The binder, a nanobody, covers a mixed surface on a NUDIX domain-containing protein from Streptomycetaceae. Glycine and hydrophobic residues on the target's strands form part of the site, and its loops and helices add aromatic and charged side chains, many of them acidic. All structures and binding outcomes described here are computed rather than measured.

Target sequence: MSKPWMPREEFVKTLPRALHGCGVLLFDPVGRLLLLHDSYSESRAAQGWPQRWWAPGGLLDAGEAPVDGARRELLEETGLRMDGPLVPIGVDFLPPAEGWPPVTTYFFCGGALTWQQVESITLSEEHDDHQFRQLSEWEDPLSSTMHGRLTALVAAHATGRQVILHCGRPM

Starting binder sequence: EVQLVESGGGLVQPGRSLTLSCAASGSISSRRLMGWYRQAPGKQRELVAAIYSGSTEYADSVKGRFTISRDNAKNSIYLQMNSLRPEDTALYYCARLFFYDSGQDYWGQGTQVTVSS

Backbone model:
């Protein structure tokens, strides 16, 4: 019946937790999608380890709005300062797995870069490559989950809608 | 070739302590989600501890006994393991964690921790 009393801050720590992330879809002037390659993966590709390509993005800071996190991550990872609108295109929910809490990732589209912006991309040490490819050309290097996620997000953007995804799949 | 190299494992008696170290090539900025997994023979791997910015998270089985820390100047991540139990026996992996797909996580060869009398 009665619960042990505790201060609000201590009680909040007992509540279920989730992680929140963000990602940004950007295209070159001919419609090819930008992904970045994480530098921690290259040496193992020949041994069958997966290649780690993903959109610019990351986890949100405490109290950070998703669009602000998206701009911050984009600047940190590519050097691109996007002052124009970032259009919300979807949210992906990953349920708990392997001791992880659930993860909610907010996706935005920044549209097409100019060629000047493409040429200005400067990666941090966290990435060792970036590429623009048609979405279909991303299928082989990505997991089916990541490719499906990007496919749904690109389709949502093309139709002016937003999509809610569960493990990269439309609900 | 491996970008994460674990060390510090060994054979210890129950109740003792070990510090695991993970040397990372390049910066381990506070923006990188890093952690430790462990895998005992015949079991699935499990997340033991994770660190992101100023936040840490621990598996229930190790809370209060294990502490993860990050030293950006040394490009290193540590796991301080106190009050070790036989159940902590496992191969421990330092990991670069990808929050959107754990199948993309990157980890080293691992370092063995064996706790037995």
């Amino acid at each position: 019946m009665s619960k042990p009393w505790m201060p609000r801050e201590e009680f909040v720590k007992t509540l279920p937790r989730a992680l929140h992330g963000c990602g940004v879809l950007l295209f070159d002037p001919v419609g090819r999608l930008l992904l970045l390659h994480d530098s921690y993966s290259e040496s193992r590709a020949a041994q069958g380890w997966p290649q780690r390509w993903w959109a610019p993005g990351g986890l949100l800071d405490a109290g950070e709005a998703p669009v602000d996190g998206a701009r911050r991550e984009l600047l940190e990872e590519t050097g691109l300062r996007m002052d124009g609108p970032l259009v919300p295109i979807g949210v992906d929910f990953l349920p708990p797995a392997e001791g992880w809490p659930p993860v909610t990732t907010y996706f935005f589209c920044g549209g097409a870069l100019t060629w000047q912006q493409v040429e200005s991309i400067t990666l941090s040490e966290e990435h060792d490559d970036h590429q623009f490819r048609q979405l279909s050309e991303w299928e082989d290097p990505l997991s089916s989950t990541m490719h499906g996620r990007l496919t749904a997000l690109v389709a949502a953007h093309a139709t002016g809608r937003q999509v809610i995804l569960h493990c990269g799949r439309p609900m | 070739e491996v970008q994460l190299v674990e060390s510090g494992g060994g054979l210890v008696q129950p109740g003792r302590s070990l510090t695991l170290s993970c040397a990372a090539s390049g910066s381990i900025s506070s923006r990188r989600l890093m952690g430790w997994y462990r895998q005992a023979p015949g079991k699935q791997r499990e997340l033991v501890a994770a660190i992101y910015s100023g936040s840490t998270e621990y598996a229930d089985s190790v809370k209060g006994r294990f502490t993860i820390s990050r030293d950006n100047a040394k490009n290193s991540i540590y796991l301080q393991m106190n009050s070790l139990r036989p159940e902590d026996t496992a191969l421990y992996y330092c990991a670069r964690l990808f929050f959107y797909d754990s199948g993309q996580d990157y980890w080293g060869q691992g370092t063995q921790v064996t706790v037995s009398s």

Numbering is sequential along each chain, not by an antibody scheme. Residues belong to the binder unless marked as the target's. Each mutant is compared with the reference, the best design so far, initially the starting binder.

## Mutant 1: F98H

F98 in CDR3 rests against target D38, R52 and W54. With histidine here, the mutant is a poorer predicted binder. H98 keeps only target W54, and the backbones of Q104 and D105 lose hydrogen bonds to target R52. The smaller, more polar ring may support this patch less well.

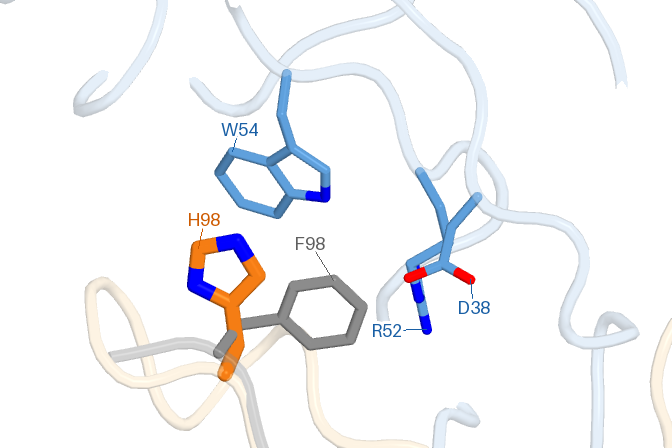
F98H beside target D38, R52 and W54, with the old side chain gray, the new one orange and target residues blue. Throughout, dashed lines are the polar contacts of just the one model drawn; a bond that most other predictions lack is treated as absent in the text.

## Mutant 2: Y52M+R96Y

Y52 in CDR2 lies against target L59 and hydrogen-bonds to its backbone, while R96 in CDR3 forms a salt bridge with target D38 and touches target Y40. The mutant is expected to be a much weaker binder. No reliable bound structure emerges. Removing the salt bridge is a plausible cause, but the swaps cannot be separated.

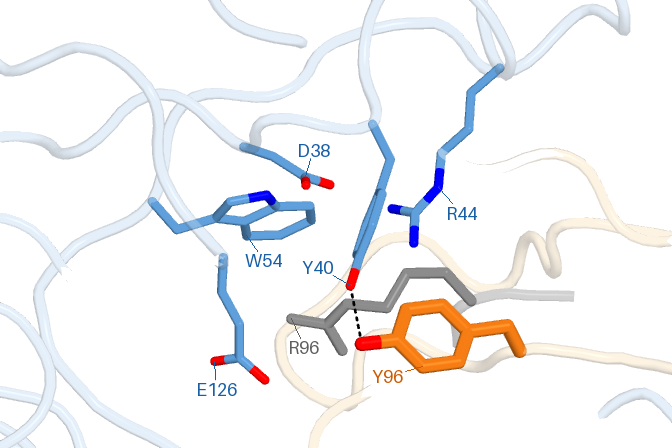
R96Y near target D38, Y40 and R44.

## Mutant 3: R96Y+F99Y

R96 pairs with target D38, and F99 in CDR3 sits on target G21, G58, L59 and V103. Replacing both with tyrosine is computed to be strongly unfavorable. The binder cannot be placed with confidence. R96Y is shared with the previous mutant and is therefore suspect, though the added hydroxyl at 99 could also matter.

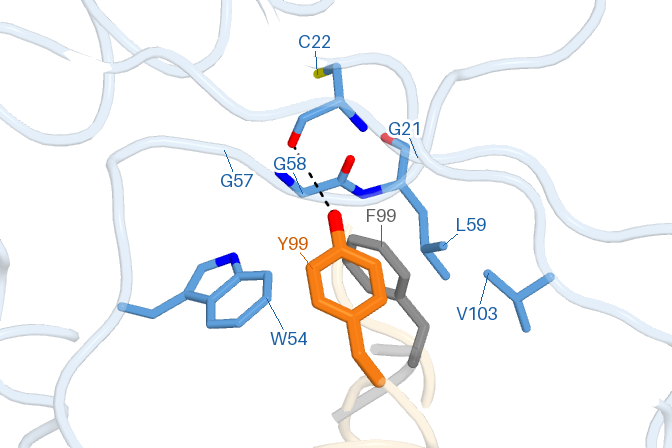
F99Y among target G21, G58, L59 and V103.

## Mutant 4: Y52L

Leucine replaces the CDR2 tyrosine that touches target L59 and bonds to its backbone. The result is a poorer predicted binder. L52 retains the packing but cannot make the hydrogen bond, and R32 trades its salt bridge with target D38 for bridges with target E73 and E77. Position 52 may prefer a flat or polar side chain.

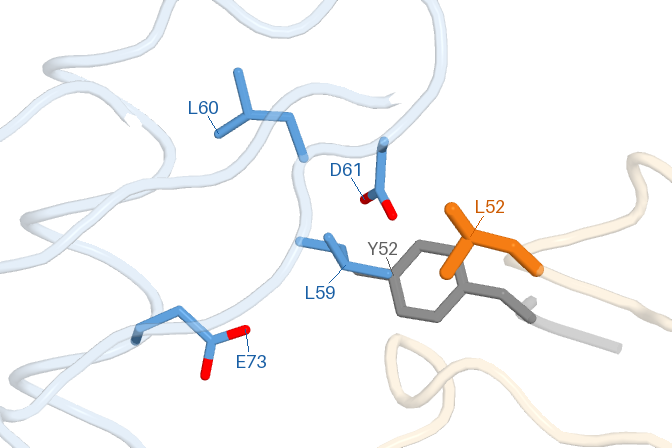
Y52L beside target L59, L60, D61 and E73.

## Mutant 5: F99H

Histidine takes the place of F99, which covers target G21, G58, L59 and V103. This mutant is expected to be a weaker binder. The binder shifts, and H99 meets target W54 instead. Glycines leave backbone exposed for a ring to lie on, and phenylalanine probably suits this largely nonpolar patch better.

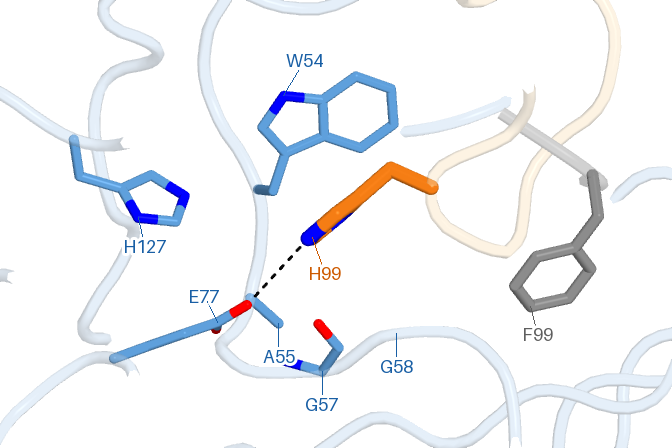
F99H near target W54, G57 and G58, with the old binder laid onto the new pose.

## Mutant 6: Y106L

Y106 in CDR3 contacts target Y40, S41 and R52 and hydrogen-bonds to target S43. Leucine here makes a far poorer predicted binder. There is no dependable complex to inspect, but the broad ring, its hydroxyl or both appear important for holding this helical region of the target.

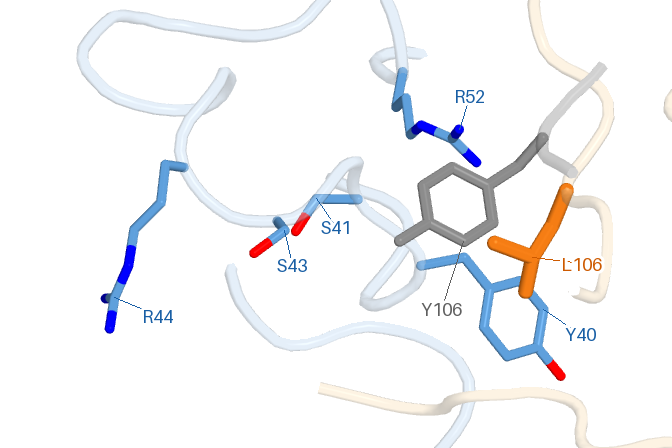
Y106L near target Y40, S41, S43 and R52.

## Mutant 7: S29G+F99P

S29 in CDR1 hydrogen-bonds to target E126, and F99 covers the patch around target G58 and L59. The paired swap is computed to be unfavorable. G29 makes no consistent contact, and P99 reaches only target V103. Either loss could be responsible, as could proline's restriction of the loop backbone.

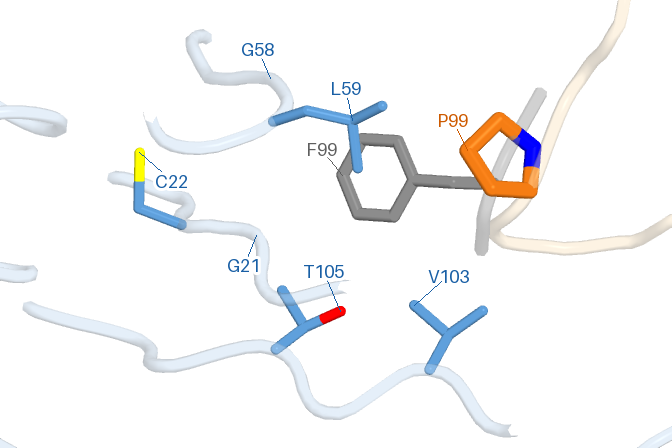
F99P among target G21, G58, L59 and V103.

## Mutant 8: D105W

D105 in CDR3 bonds through its backbone to target R52. With tryptophan, the design is expected to be a weaker binder. W105 reaches target W100, but the backbone bond disappears, along with the salt bridge from R32 to target D38. Accommodating the bulky ring may disturb more than it adds.

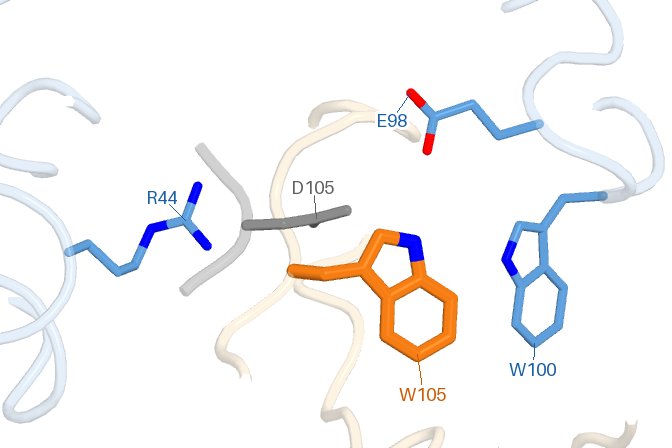
D105W near target R44, E98 and W100.

## Mutant 9: E57L

E57 in CDR2 only grazes target R17. The leucine mutant is a better predicted binder and becomes the reference. L57 settles against target L19 and P101, and further contacts appear from Y52 to target E73, D101 to target M146, and S102 to target E98. A hydrophobic side chain likely matches these leucine and proline neighbors better than a carboxylate does.

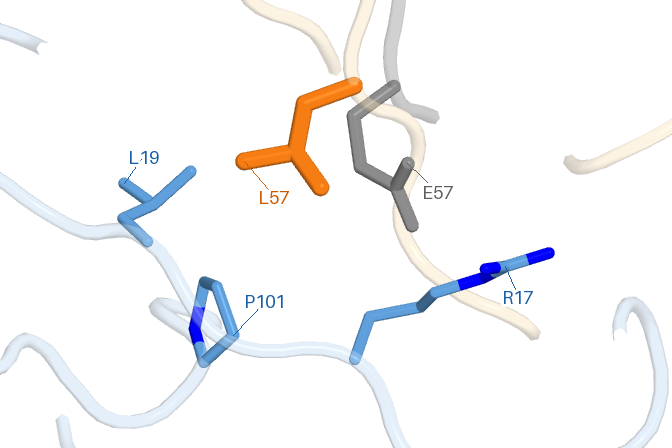
E57L beside target R17, L19 and P101.

## Mutant 10: Y52H

In the new reference, Y52 touches target L59 and hydrogen-bonds to its backbone and to target E73. Histidine leaves predicted binding essentially unchanged, and the swap is not kept. H52 preserves the packing without those bonds. Taken with Y52L, this suggests that a flat ring matters more than the hydroxyl.

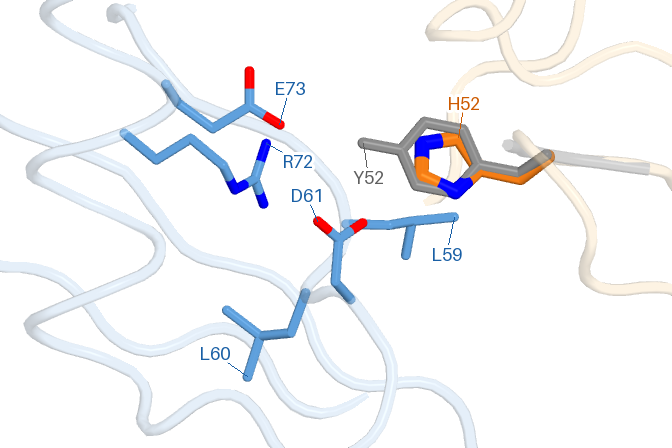
Y52H beside target L59, R72 and E73.

## Mutant 11: F98H

This swap now comes on top of E57L, where F98 contacts target D38 and R52. It is computed to be about neutral and is not retained. H98 touches target W54 and hydrogen-bonds to target D38. That bond, absent in mutant 1, may compensate for the lost packing.

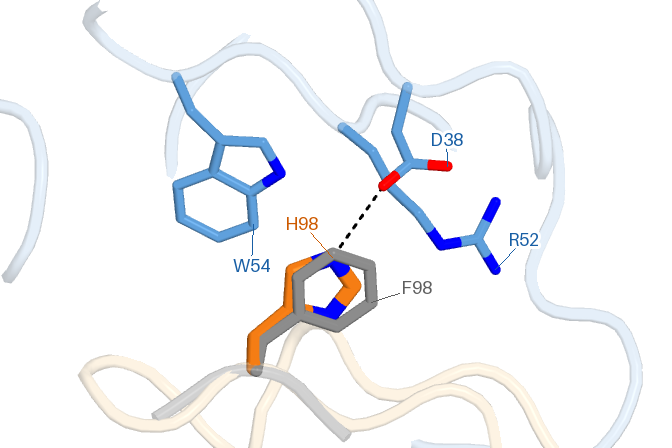
F98H with target D38, R52 and W54.

## Mutant 12: Y52L+F98H

Y52 engages target L59 and E73, while F98 leans on target D38 and R52. Changing both yields a much poorer predicted binder. L52 keeps only its packing against target L59, and H98 again meets target D38 and W54. The links from D101 to target M146 and S102 to target E98 vanish. Each swap may make the other harder to accommodate, though the contacts do not fully explain so large a drop.

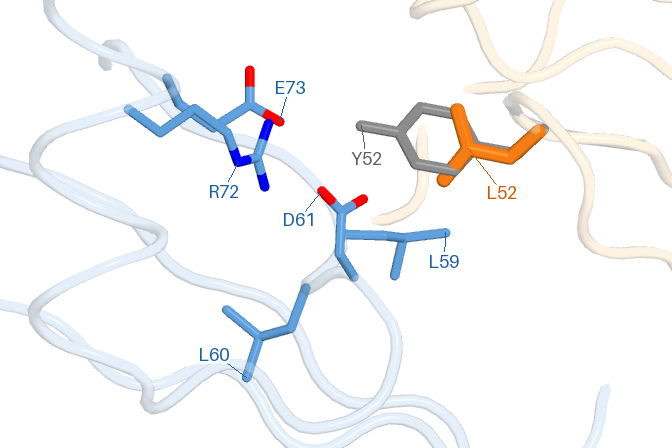
Y52L near target L59, R72 and E73.

## Mutant 13: L97F+Y100L

In CDR3, L97 touches target W100, while Y100 contacts target W54 and M146 and bonds through its backbone to target R149. The mutant is expected to be a stronger binder, and both swaps join E57L in the reference. F97 stays on target W100, which A50 and L57 now also reach, and L100 fits against target W54, T105 and F107. Better hydrophobic fit is a likely reason, but neither swap can be credited alone.

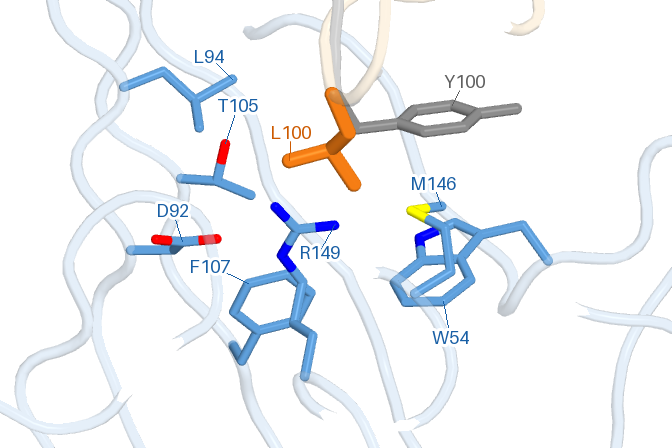
Y100L among target W54, T105, F107 and M146.

## Mutant 14: F98H+Q104N

F98 now lies against target R52, W54 and M146, and Q104, also in CDR3, touches target R52. Together the swaps are computed to be unfavorable. N104 keeps its contact and adds a backbone hydrogen bond to target R52, whereas H98 retains only target W54. The reduced packing may outweigh the new bond.

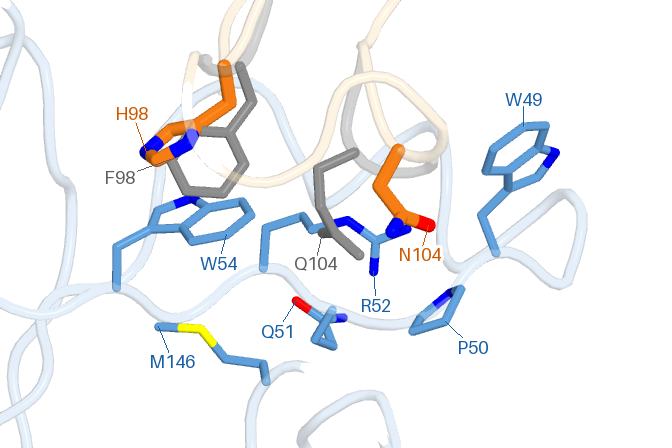
F98H+Q104N near target R52, W54 and M146.

## Mutant 15: F99H+G103L

F99 rests on target G58, L59 and T105, while G103 in CDR3 just brushes target P50. This combination is a far poorer predicted binder. The binder shifts, with H99 on target W54 and L103 on target A97 and W100, and R96 loses its salt bridge to target D38. Polarity at 99 and bulk at 103 could each displace the loop.

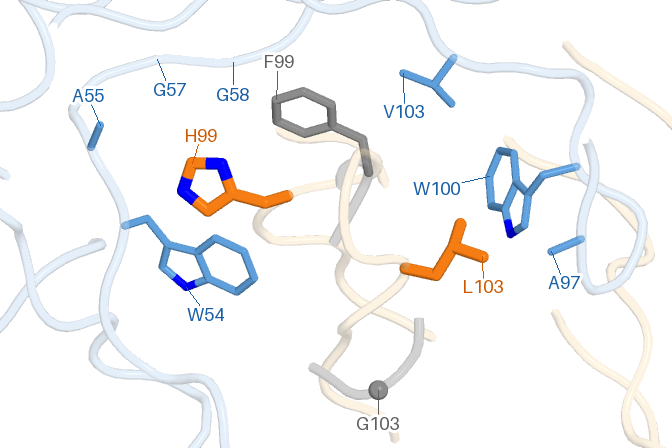
F99H+G103L near target W54, G58, A97 and W100.

## Mutant 16: Q104N

Asparagine shortens Q104, which lies against target R52. The mutant is expected to bind about as well as the reference, which stays in place. N104 maintains the contact and gains a backbone hydrogen bond to target R44. This tolerance points to F98H as the likelier cause of the decline in mutant 14.

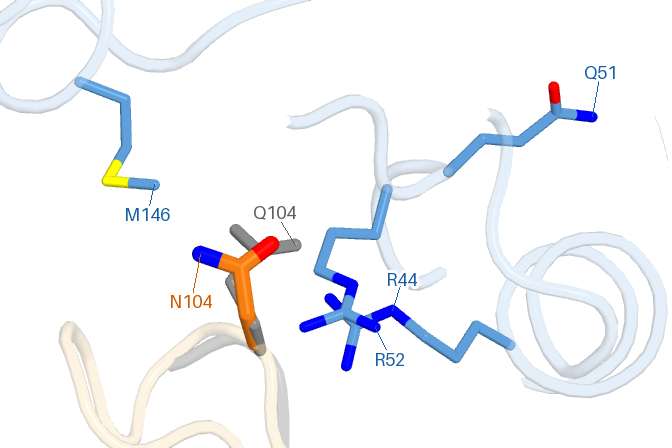
Q104N beside target R44, Q51 and R52.

## Mutant 17: F98H+G103L

F98 contacts target R52, W54 and M146, and G103 scarcely reaches target P50. With both replaced, the design is expected to be a much weaker binder. H98 holds only target W54, L103 meets target W100, and L47 and S102 lose hydrogen bonds to target E98. The drop exceeds that of mutant 14, suggesting that glycine's small size or flexibility matters at 103.

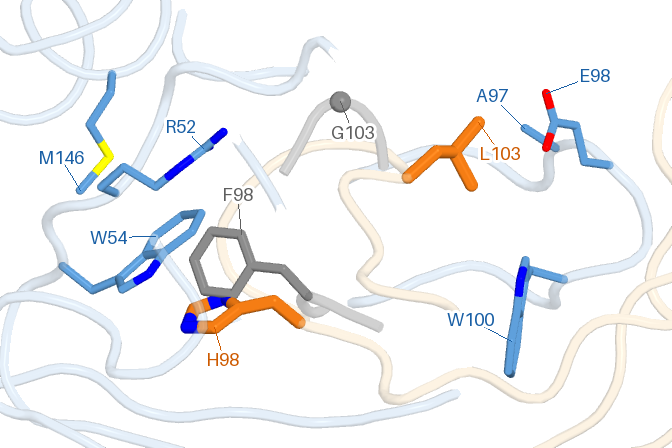
F98H+G103L near target R52, W54, E98 and W100.

## Mutant 18: F99H+L100Y

F99 sits on target G58, L59 and T105, and L100, here returned to tyrosine, contacts target W54, T105 and F107. The pair is computed to be highly unfavorable. H99 keeps target G58 and L59, while Y100 retains the leucine's partners and adds target M146 and hydrogen bonds to target A55 and R149. These contacts do not explain the size of the loss, although its direction agrees with the other F99H mutants.

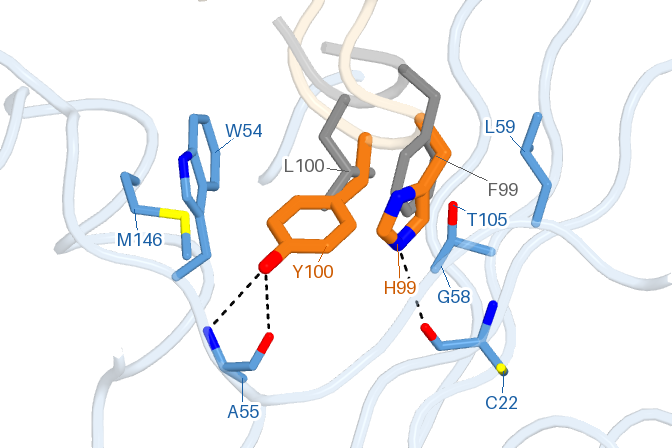
F99H+L100Y among target W54, A55, G58, L59 and T105.

## The final design and the target's preferences

The best design is mutant 13, carrying E57L+L97F+Y100L. It is a far better predicted binder than the start, and its interface is modelled with confidence.

Final binder sequence: EVQLVESGGGLVQPGRSLTLSCAASGSISSRRLMGWYRQAPGKQRELVAAIYSGSTLYADSVKGRFTISRDNAKNSIYLQMNSLRPEDTALYYCARFFFLDSGQDYWGQGTQVTVSS

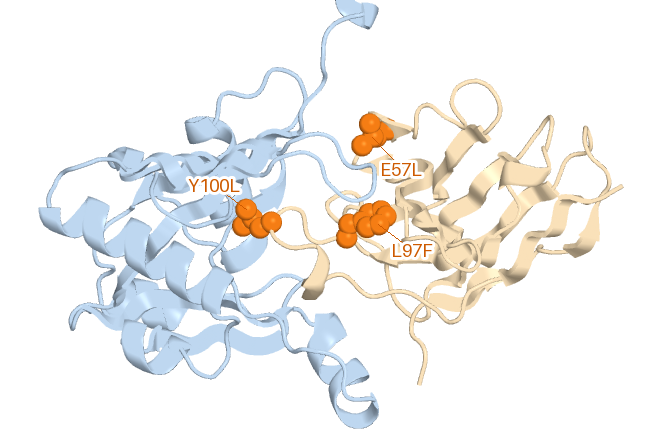
The whole final complex, with the target pale blue, the binder pale orange and the side chains of E57L+L97F+Y100L as orange spheres.

The predictions favor a hydrophobic stretch in CDR3: F97 on target W100, F98 on target R52, W54 and M146, F99 on target G58, L59 and T105, and L100 against target W54 and F107. In CDR2, they favor leucine at 57 beside target P101 and a ring at 52 against target L59. L33, Y37, L47 and A50 also gather around target W100, and Y106 supplies an aromatic contact with target Y40.

Around this core, the favored design meets acidic residues with arginines: R31 with target D61 and E76, R32 and R96 with target D38, and R45 with target E98. Of these, only R96 is varied, and never alone.

The predictions tolerate histidine at 52 and asparagine at 104, while histidine at 98 is neutral at best. They argue against leucine at 52 or 106, histidine at 99 and tryptophan at 105. Less directly, from combined swaps, they also favor keeping arginine at 96 and glycine at 103.